Sequence changes in a nanobody designed against a Leptotrichia wadei RelE/StbE toxin

The starting design is a 122-residue nanobody modelled against a helical face and an adjoining strand of the RelE/StbE family addiction module toxin from Leptotrichia wadei. All structures and binding effects described here come from computation, not experiment.

Target sequence: MKYKVIIREKAEKQLNKLDNSIKLKIMRYIKQNLNETDNPKKFGKALRYNLKGFWRYQVENYRIIAKIEESELFILVVQINKRDKIYI

Starting design: QVQLQESGGGLVQAGGSLRLSCAVSGSTDTPMLMGWYRQAPGKQREFVASITDGGSTDYRDSVKGRFTISRDNAKNTVYLQMNSLKPEDTAVYYCNAYIIDKGLGRRLVSYWGQGTQVTVSS

Co-folded model of the target and the binder:
Amino acid sequence: MKYKVIIREKAEKQLNKLDNSIKLKIMRYIKQNLNETDNPKKFGKALRYNLKGFWRYQVENYRIIAKIEESELFILVVQINKRDKIYI
Amino acid sequence: QVQLQESGGGLVQAGGSLRLSCAVSGSTDTPMLMGWYRQAPGKQREFVASITDGGSTDYRDSVKGRFTISRDNAKNTVYLQMNSLKPEDTAVYYCNAYIIDKGLGRRLVSYWGQGTQVTVSS
């Protein structure tokens, strides 16, 4: 069973503000590791405390923050920021 | 339905030039990323060049300085200008587009063209 990636509007806006070289690397990461995966947790780390229920994936100095919807087989990308700036 | 249509492939002598085109139809969403990949017989598909909706580009090292990717957002079309072609550039060239498809609830979808053959003779 394969997961599909959904890009929330906030995350799309964050991507559009990035330097295009890192935007390209992040989009390639999503294509290669998240889109159509059968194991969305493989490269991610579960977040704790105020971000419990979310997962993060790292690309250089950036983090992709996502929620894994197992019943729907979706990876909902909610935020993409530098690893020291996460706002939910 | 989103469709990608490549054109411009053919047979050319080493040192020659070709210009590939890929038109995207069936979507009103601007692709976030478009690119070119290639596959020679018996080999894995490999990255050639990519371009974002903002115009930033990236290239495989072996084609830098010889290939130029560009896009025309008004025509929803991406181009690959290939100069100084070498026999090792011989492959089927595939167009790719990533679209956040708002008609599919913002699902990120990767669309591929059918490929166009490029053959470079020595």

Numbering is sequential along each chain and follows no antibody scheme. In CDR3, R106 and L108 form backbone hydrogen bonds with target strand residues I7 and V5, while K102 and R106 form salt bridges with target E12. In CDR2, D53 and D58 pair with target K23 and R28. Binder M32, L33 and Y98 rest against target L15, L24 and M27, respectively. Each step alters the parent sequence, meaning the best design up to that point.

Step 1 sets S56D, D58S and R107G against the parent sequence, and the predicted advantage goes to the parent by a wide margin. The variant cannot be placed reliably on the target, so its contacts are unknown. Removing the aspartate that pairs with target R28 may contribute, as may a more flexible glycine between the binder residues that hold the target strand.

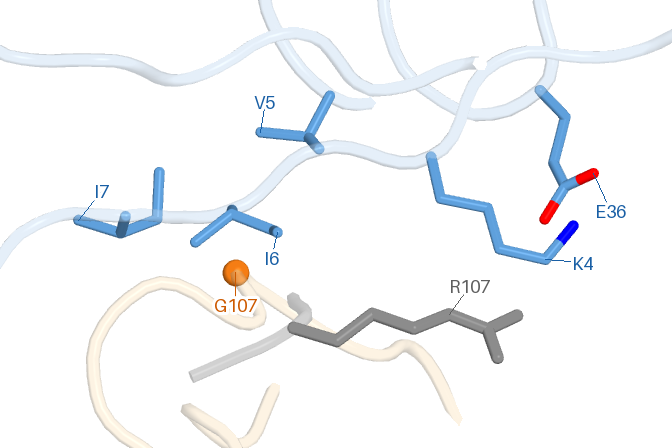
R107G, overlaid on the parent's pose, with the old side chain in gray, the new residue in orange and target K4, V5, I6, I7 and E36 in blue. Each close-up shows one of several predicted models, with close polar atoms joined by dashes; the text counts only contacts that most of the models share.

Step 2 compares L33I, D58V and L108I with the parent sequence: predicted binding is far weaker. Again no reliable pose emerges. The acid facing target R28 is removed once more, and beta-branched isoleucines may fit poorly where leucines meet target L24, V5 and M27.

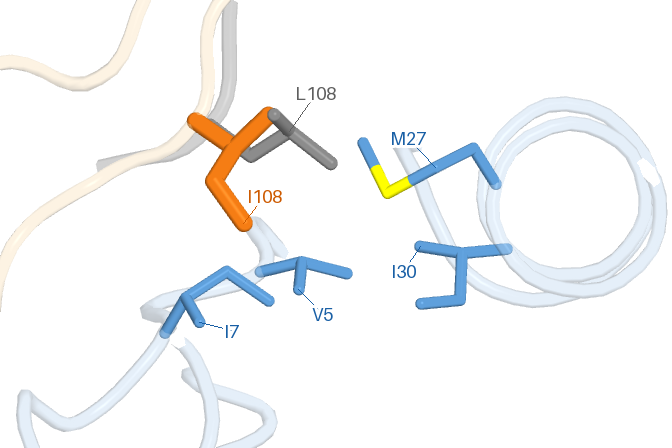
L108I, overlaid on the parent's pose, with target V5, I7, M27 and I30.

In step 3, the R107L variant is expected to bind on par with the parent sequence. Leucine removes a positive charge from beside target K4 and lies against both K4 and target F74. This looks chemically favorable but evidently counts for little, and the starting design remains the parent.

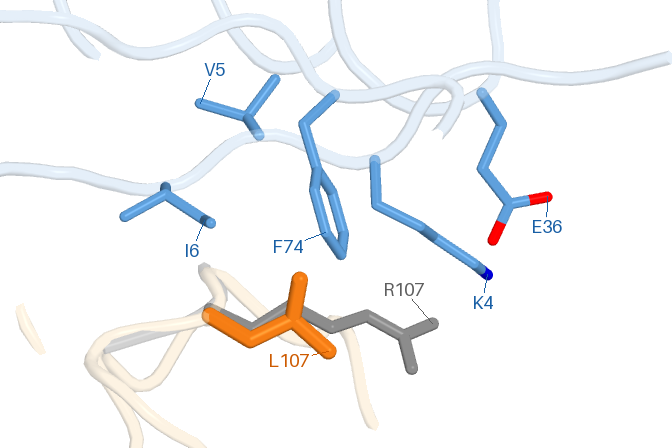
R107L with target K4, V5, I6, E36 and F74.

When M32I, R107L and S110D are introduced in step 4, the modelled complex is tighter. Binder residue 32 trades target L15 for K23 and M27, and D110 forms a salt bridge with target K31, which serine only grazes. Since R107L alone is neutral, the gain probably involves one or both of the other changes. All three are carried forward.

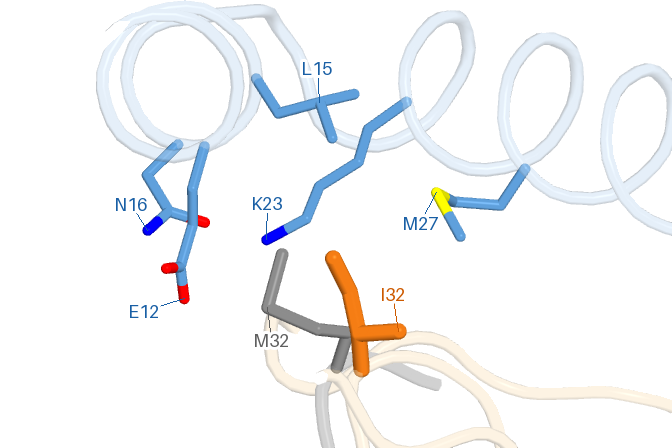
M32I with target E12, L15, N16, K23 and M27.

Step 5 tests D53E, G55M and S56F, and the predicted advantage lies with the parent sequence. Binder F56 spreads over target N20, S21 and L24 but gives up serine's hydrogen bond to the S21 backbone, and M55 finds no lasting partner. Binder E53 keeps its charge yet loses the salt bridge with target K23, suggesting that side-chain length matters here.

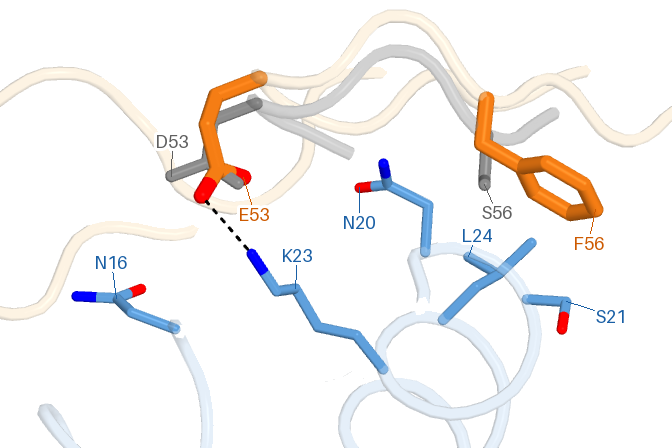
S56F and D53E with target N16, N20, S21, K23 and L24.

Step 6 compares S50E, Y98D and R106F with the parent sequence: computed binding is weaker. The new acids form salt bridges with target R28 and K31. However, binder residue 98 leaves target M27 and N35, and F106 keeps the backbone bond to target I7 but cannot pair with target E12. The added salt bridges apparently do not cover the losses.

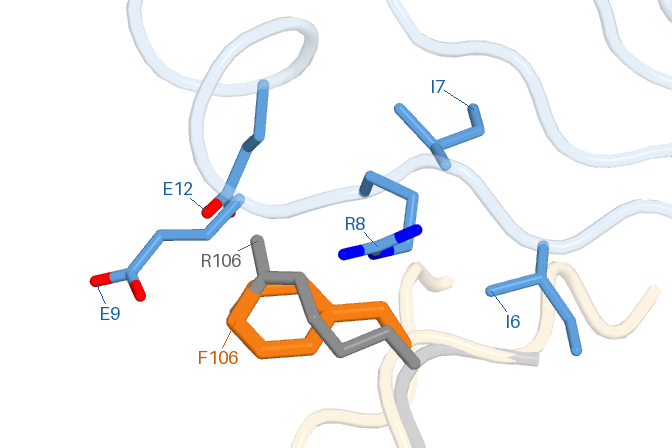
R106F with target I6, I7, R8, E9 and E12.

In step 7, the D53S variant is expected to bind more weakly than the parent sequence. The salt bridge with target K23 dwindles to a marginal contact, and binder I32, F47 and T52 also lose interactions. This isolated change supports a real contribution from the aspartate, which may also steady its surroundings.

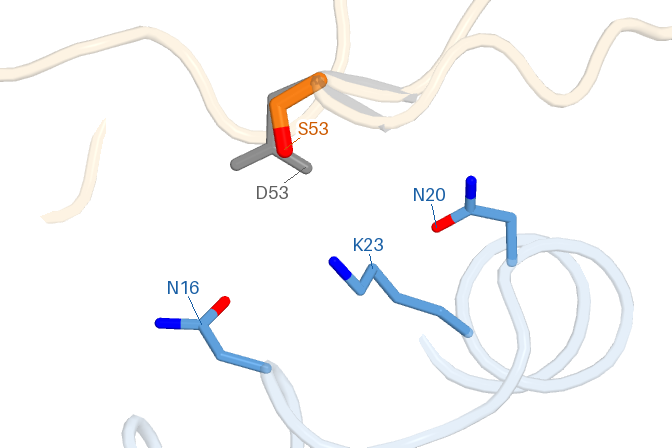
D53S with target N16, N20 and K23.

With I100L, G105D and R106K in step 8, the modelled complex is far weaker. Binder residues 100 and 105 keep much the same contacts. K106 retains the salt bridge with target E12 and the backbone pairing with target I7, but loses arginine's further hydrogen bond to I7 and its contact along I7, R8 and E9. Charge alone may therefore be insufficient, although the other changes could share the cost.

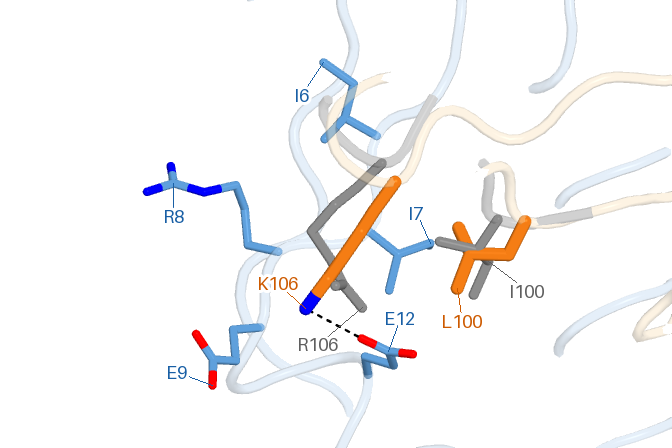
R106K and I100L with target I6, I7, R8, E9 and E12.

Step 9 sets I32T, S50W and R106H against the parent sequence, and the prediction favors the parent. Binder W50 reaches target L24, R28 and K31, but T32 loses target K23, and H106 offers target E12 a hydrogen bond in place of a salt bridge. Binder F47 also loses target R28, perhaps because the tryptophan crowds it.

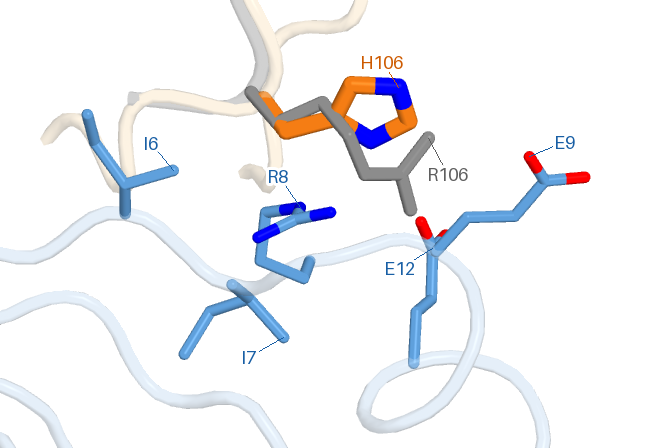
R106H with target I6, I7, R8, E9 and E12.

Step 10 compares L33V, D53R and D58Q with the parent sequence: predicted binding is far weaker. Binder V33 sits against target L24, while the salt bridges with target K23 and R28 give way to hydrogen bonds with target N16 and R28. Removing acids and adding an arginine plausibly makes CDR2 a poor match for this basic helix.

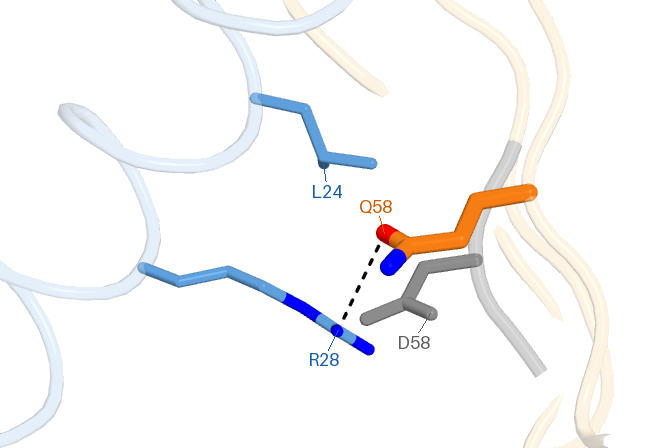
D58Q with target L24 and R28.

In step 11, the Y98V variant is expected to bind more strongly than the parent sequence. Tyrosine lies across target M27, K31 and N35 and hydrogen bonds to N35, whereas valine only skims M27 and K31, so its own contacts do not explain the gain. Binder L33 now meets target M27 and binder L108 meets target N35, suggesting that a smaller residue lets its neighbors settle. Y98V is kept.

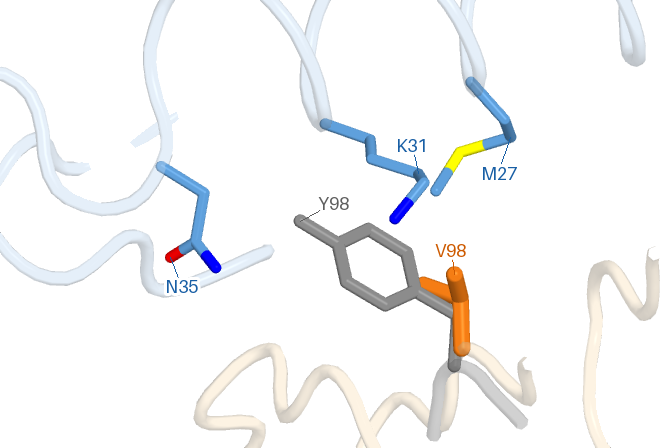
Y98V with target M27, K31 and N35.

When D29F is introduced in step 12, the modelled complex is about as tight as before. Neither residue makes a persistent target contact from this CDR1 position, and the parent sequence keeps D29.

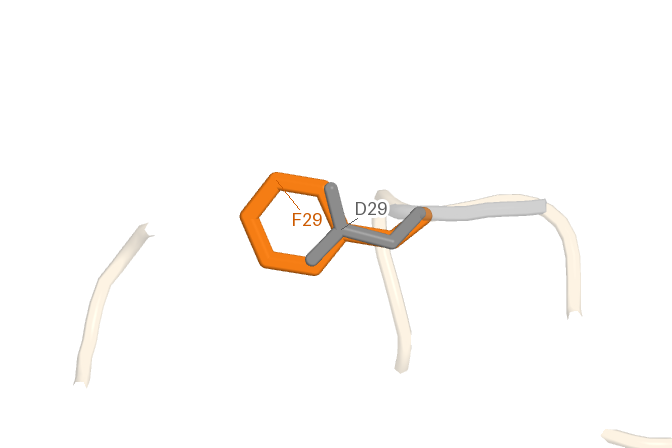
D29F, with no target residue near enough to be drawn.

Step 13 tests S50D, S56G and D110G, and the computed advantage stays with the parent sequence. Binder D50 gains a salt bridge with target R28, G56 loses the hydrogen bond to target S21, and G110 loses the salt bridge with target K31. Because R28 already pairs with binder D58, another acid there may be poor compensation for the K31 interaction.

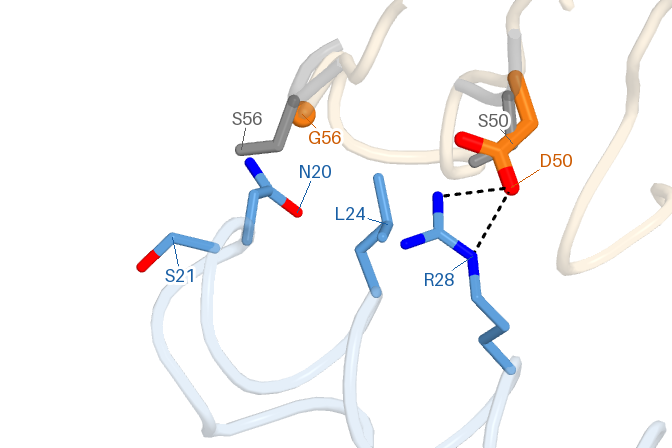
S56G and S50D with target N20, S21, L24 and R28.

Step 14 compares the reversion D110S with the parent sequence: predicted binding is far weaker. The salt bridge with target K31 disappears and the pose shifts. Binder Y37 and N96 also lose their hold on K31, and binder G54 loses its backbone hydrogen bond to target N20. The aspartate thus appears to help position the whole nanobody, and probably contributes to the gain in step 4.

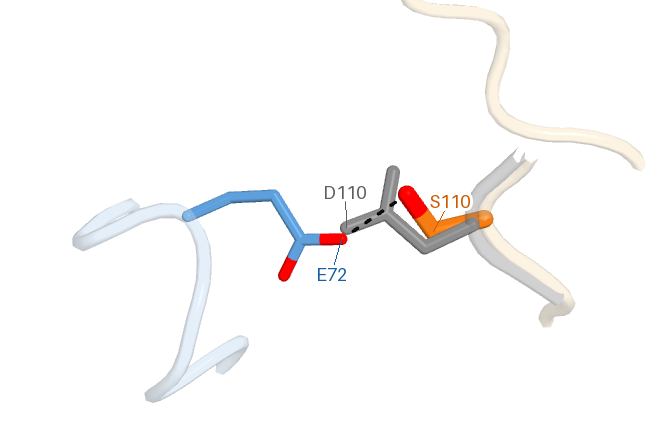
D110S with target E72, the parent binder overlaid on the variant's pose.

Step 15 sets T52N, S56L and L107G against the parent sequence, and the prediction strongly favors the parent. Binder N52 adds a hydrogen bond to the backbone of target N20, while L56 exchanges the bond to target S21 for broader nonpolar contact. G107 loses contact with target K4 and, as proposed for step 1, may loosen the strand pairing, though neither step isolates it.

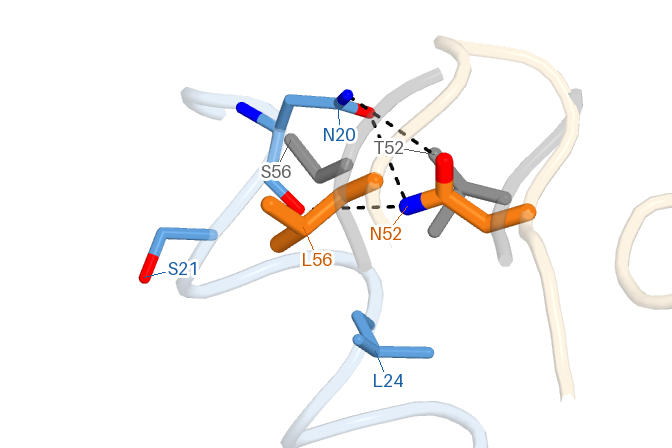
S56L and T52N with target N20, S21 and L24.

Step 16 compares S50W, I100M and R106L with the parent sequence: computed binding is far weaker. Binder W50 and M100 both touch more of the target, but target E12 loses its salt bridges with binder residues 106 and 102. As in step 9, binder F47 parts from target R28. Extra nonpolar contact seems unable to replace these interactions.

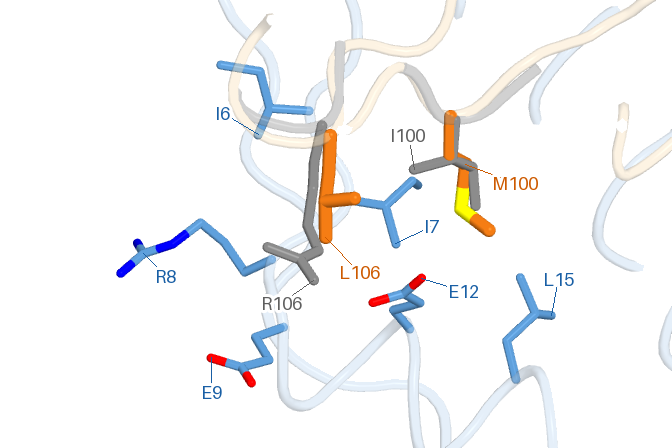
R106L and I100M with target I6, I7, R8, E9, E12 and L15.

In step 17, the variant with T52I, S56G and V98L is expected to bind more strongly than the parent sequence. Binder I52 gives up threonine's hydrogen bond to target N20 but lies along target N20, K23, L24 and M27. G56 loses the bond to target S21, and L98, like valine, only brushes the target. The hydrophobic fit of I52 is the likeliest explanation, although it is not tested alone. All three changes are kept.

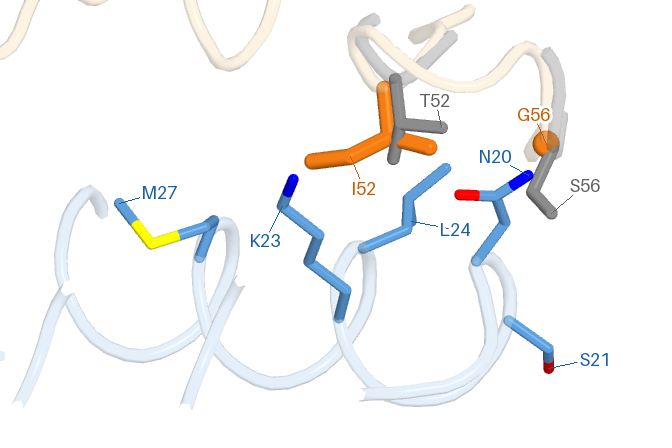
T52I and S56G with target N20, S21, K23, L24 and M27.

This variant is the best design overall. It differs from the start by M32I, T52I, S56G, Y98L, R107L and S110D, and is predicted to bind far better, through a confidently modelled interface.

Final design: QVQLQESGGGLVQAGGSLRLSCAVSGSTDTPILMGWYRQAPGKQREFVASIIDGGGTDYRDSVKGRFTISRDNAKNTVYLQMNSLKPEDTAVYYCNALIIDKGLGRLLVDYWGQGTQVTVSS

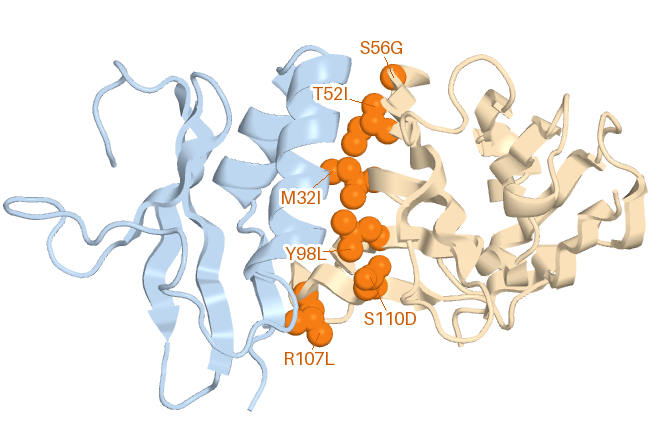
The final complex, with the target in pale blue, the binder in pale orange and side chains that differ from the start as orange spheres.

Against this target, the predictions favor a binder that meets the basic helix with well-placed acids: aspartates at binder positions 53, 58 and 110, facing target K23, R28 and K31. Single changes support D53 and especially D110, whereas the evidence for D58 comes from combined changes. Around target L24 and M27, they favor aliphatic side chains such as binder I32, L33 and I52, with valine or leucine in place of tyrosine at 98.

Along the target strand, the favored designs keep the backbone pairing of binder residues 106 and 108 with target I7 and V5, supported by nonpolar I100 and L108. They also keep arginine at 106, which joins K102 in pairing with target E12. Every variant that replaces binder R106, puts glycine at 107, or puts an acid or tryptophan at 50 is predicted to bind worse, although always alongside other changes. Above all, the predictions argue against giving up an established salt bridge for more contact elsewhere.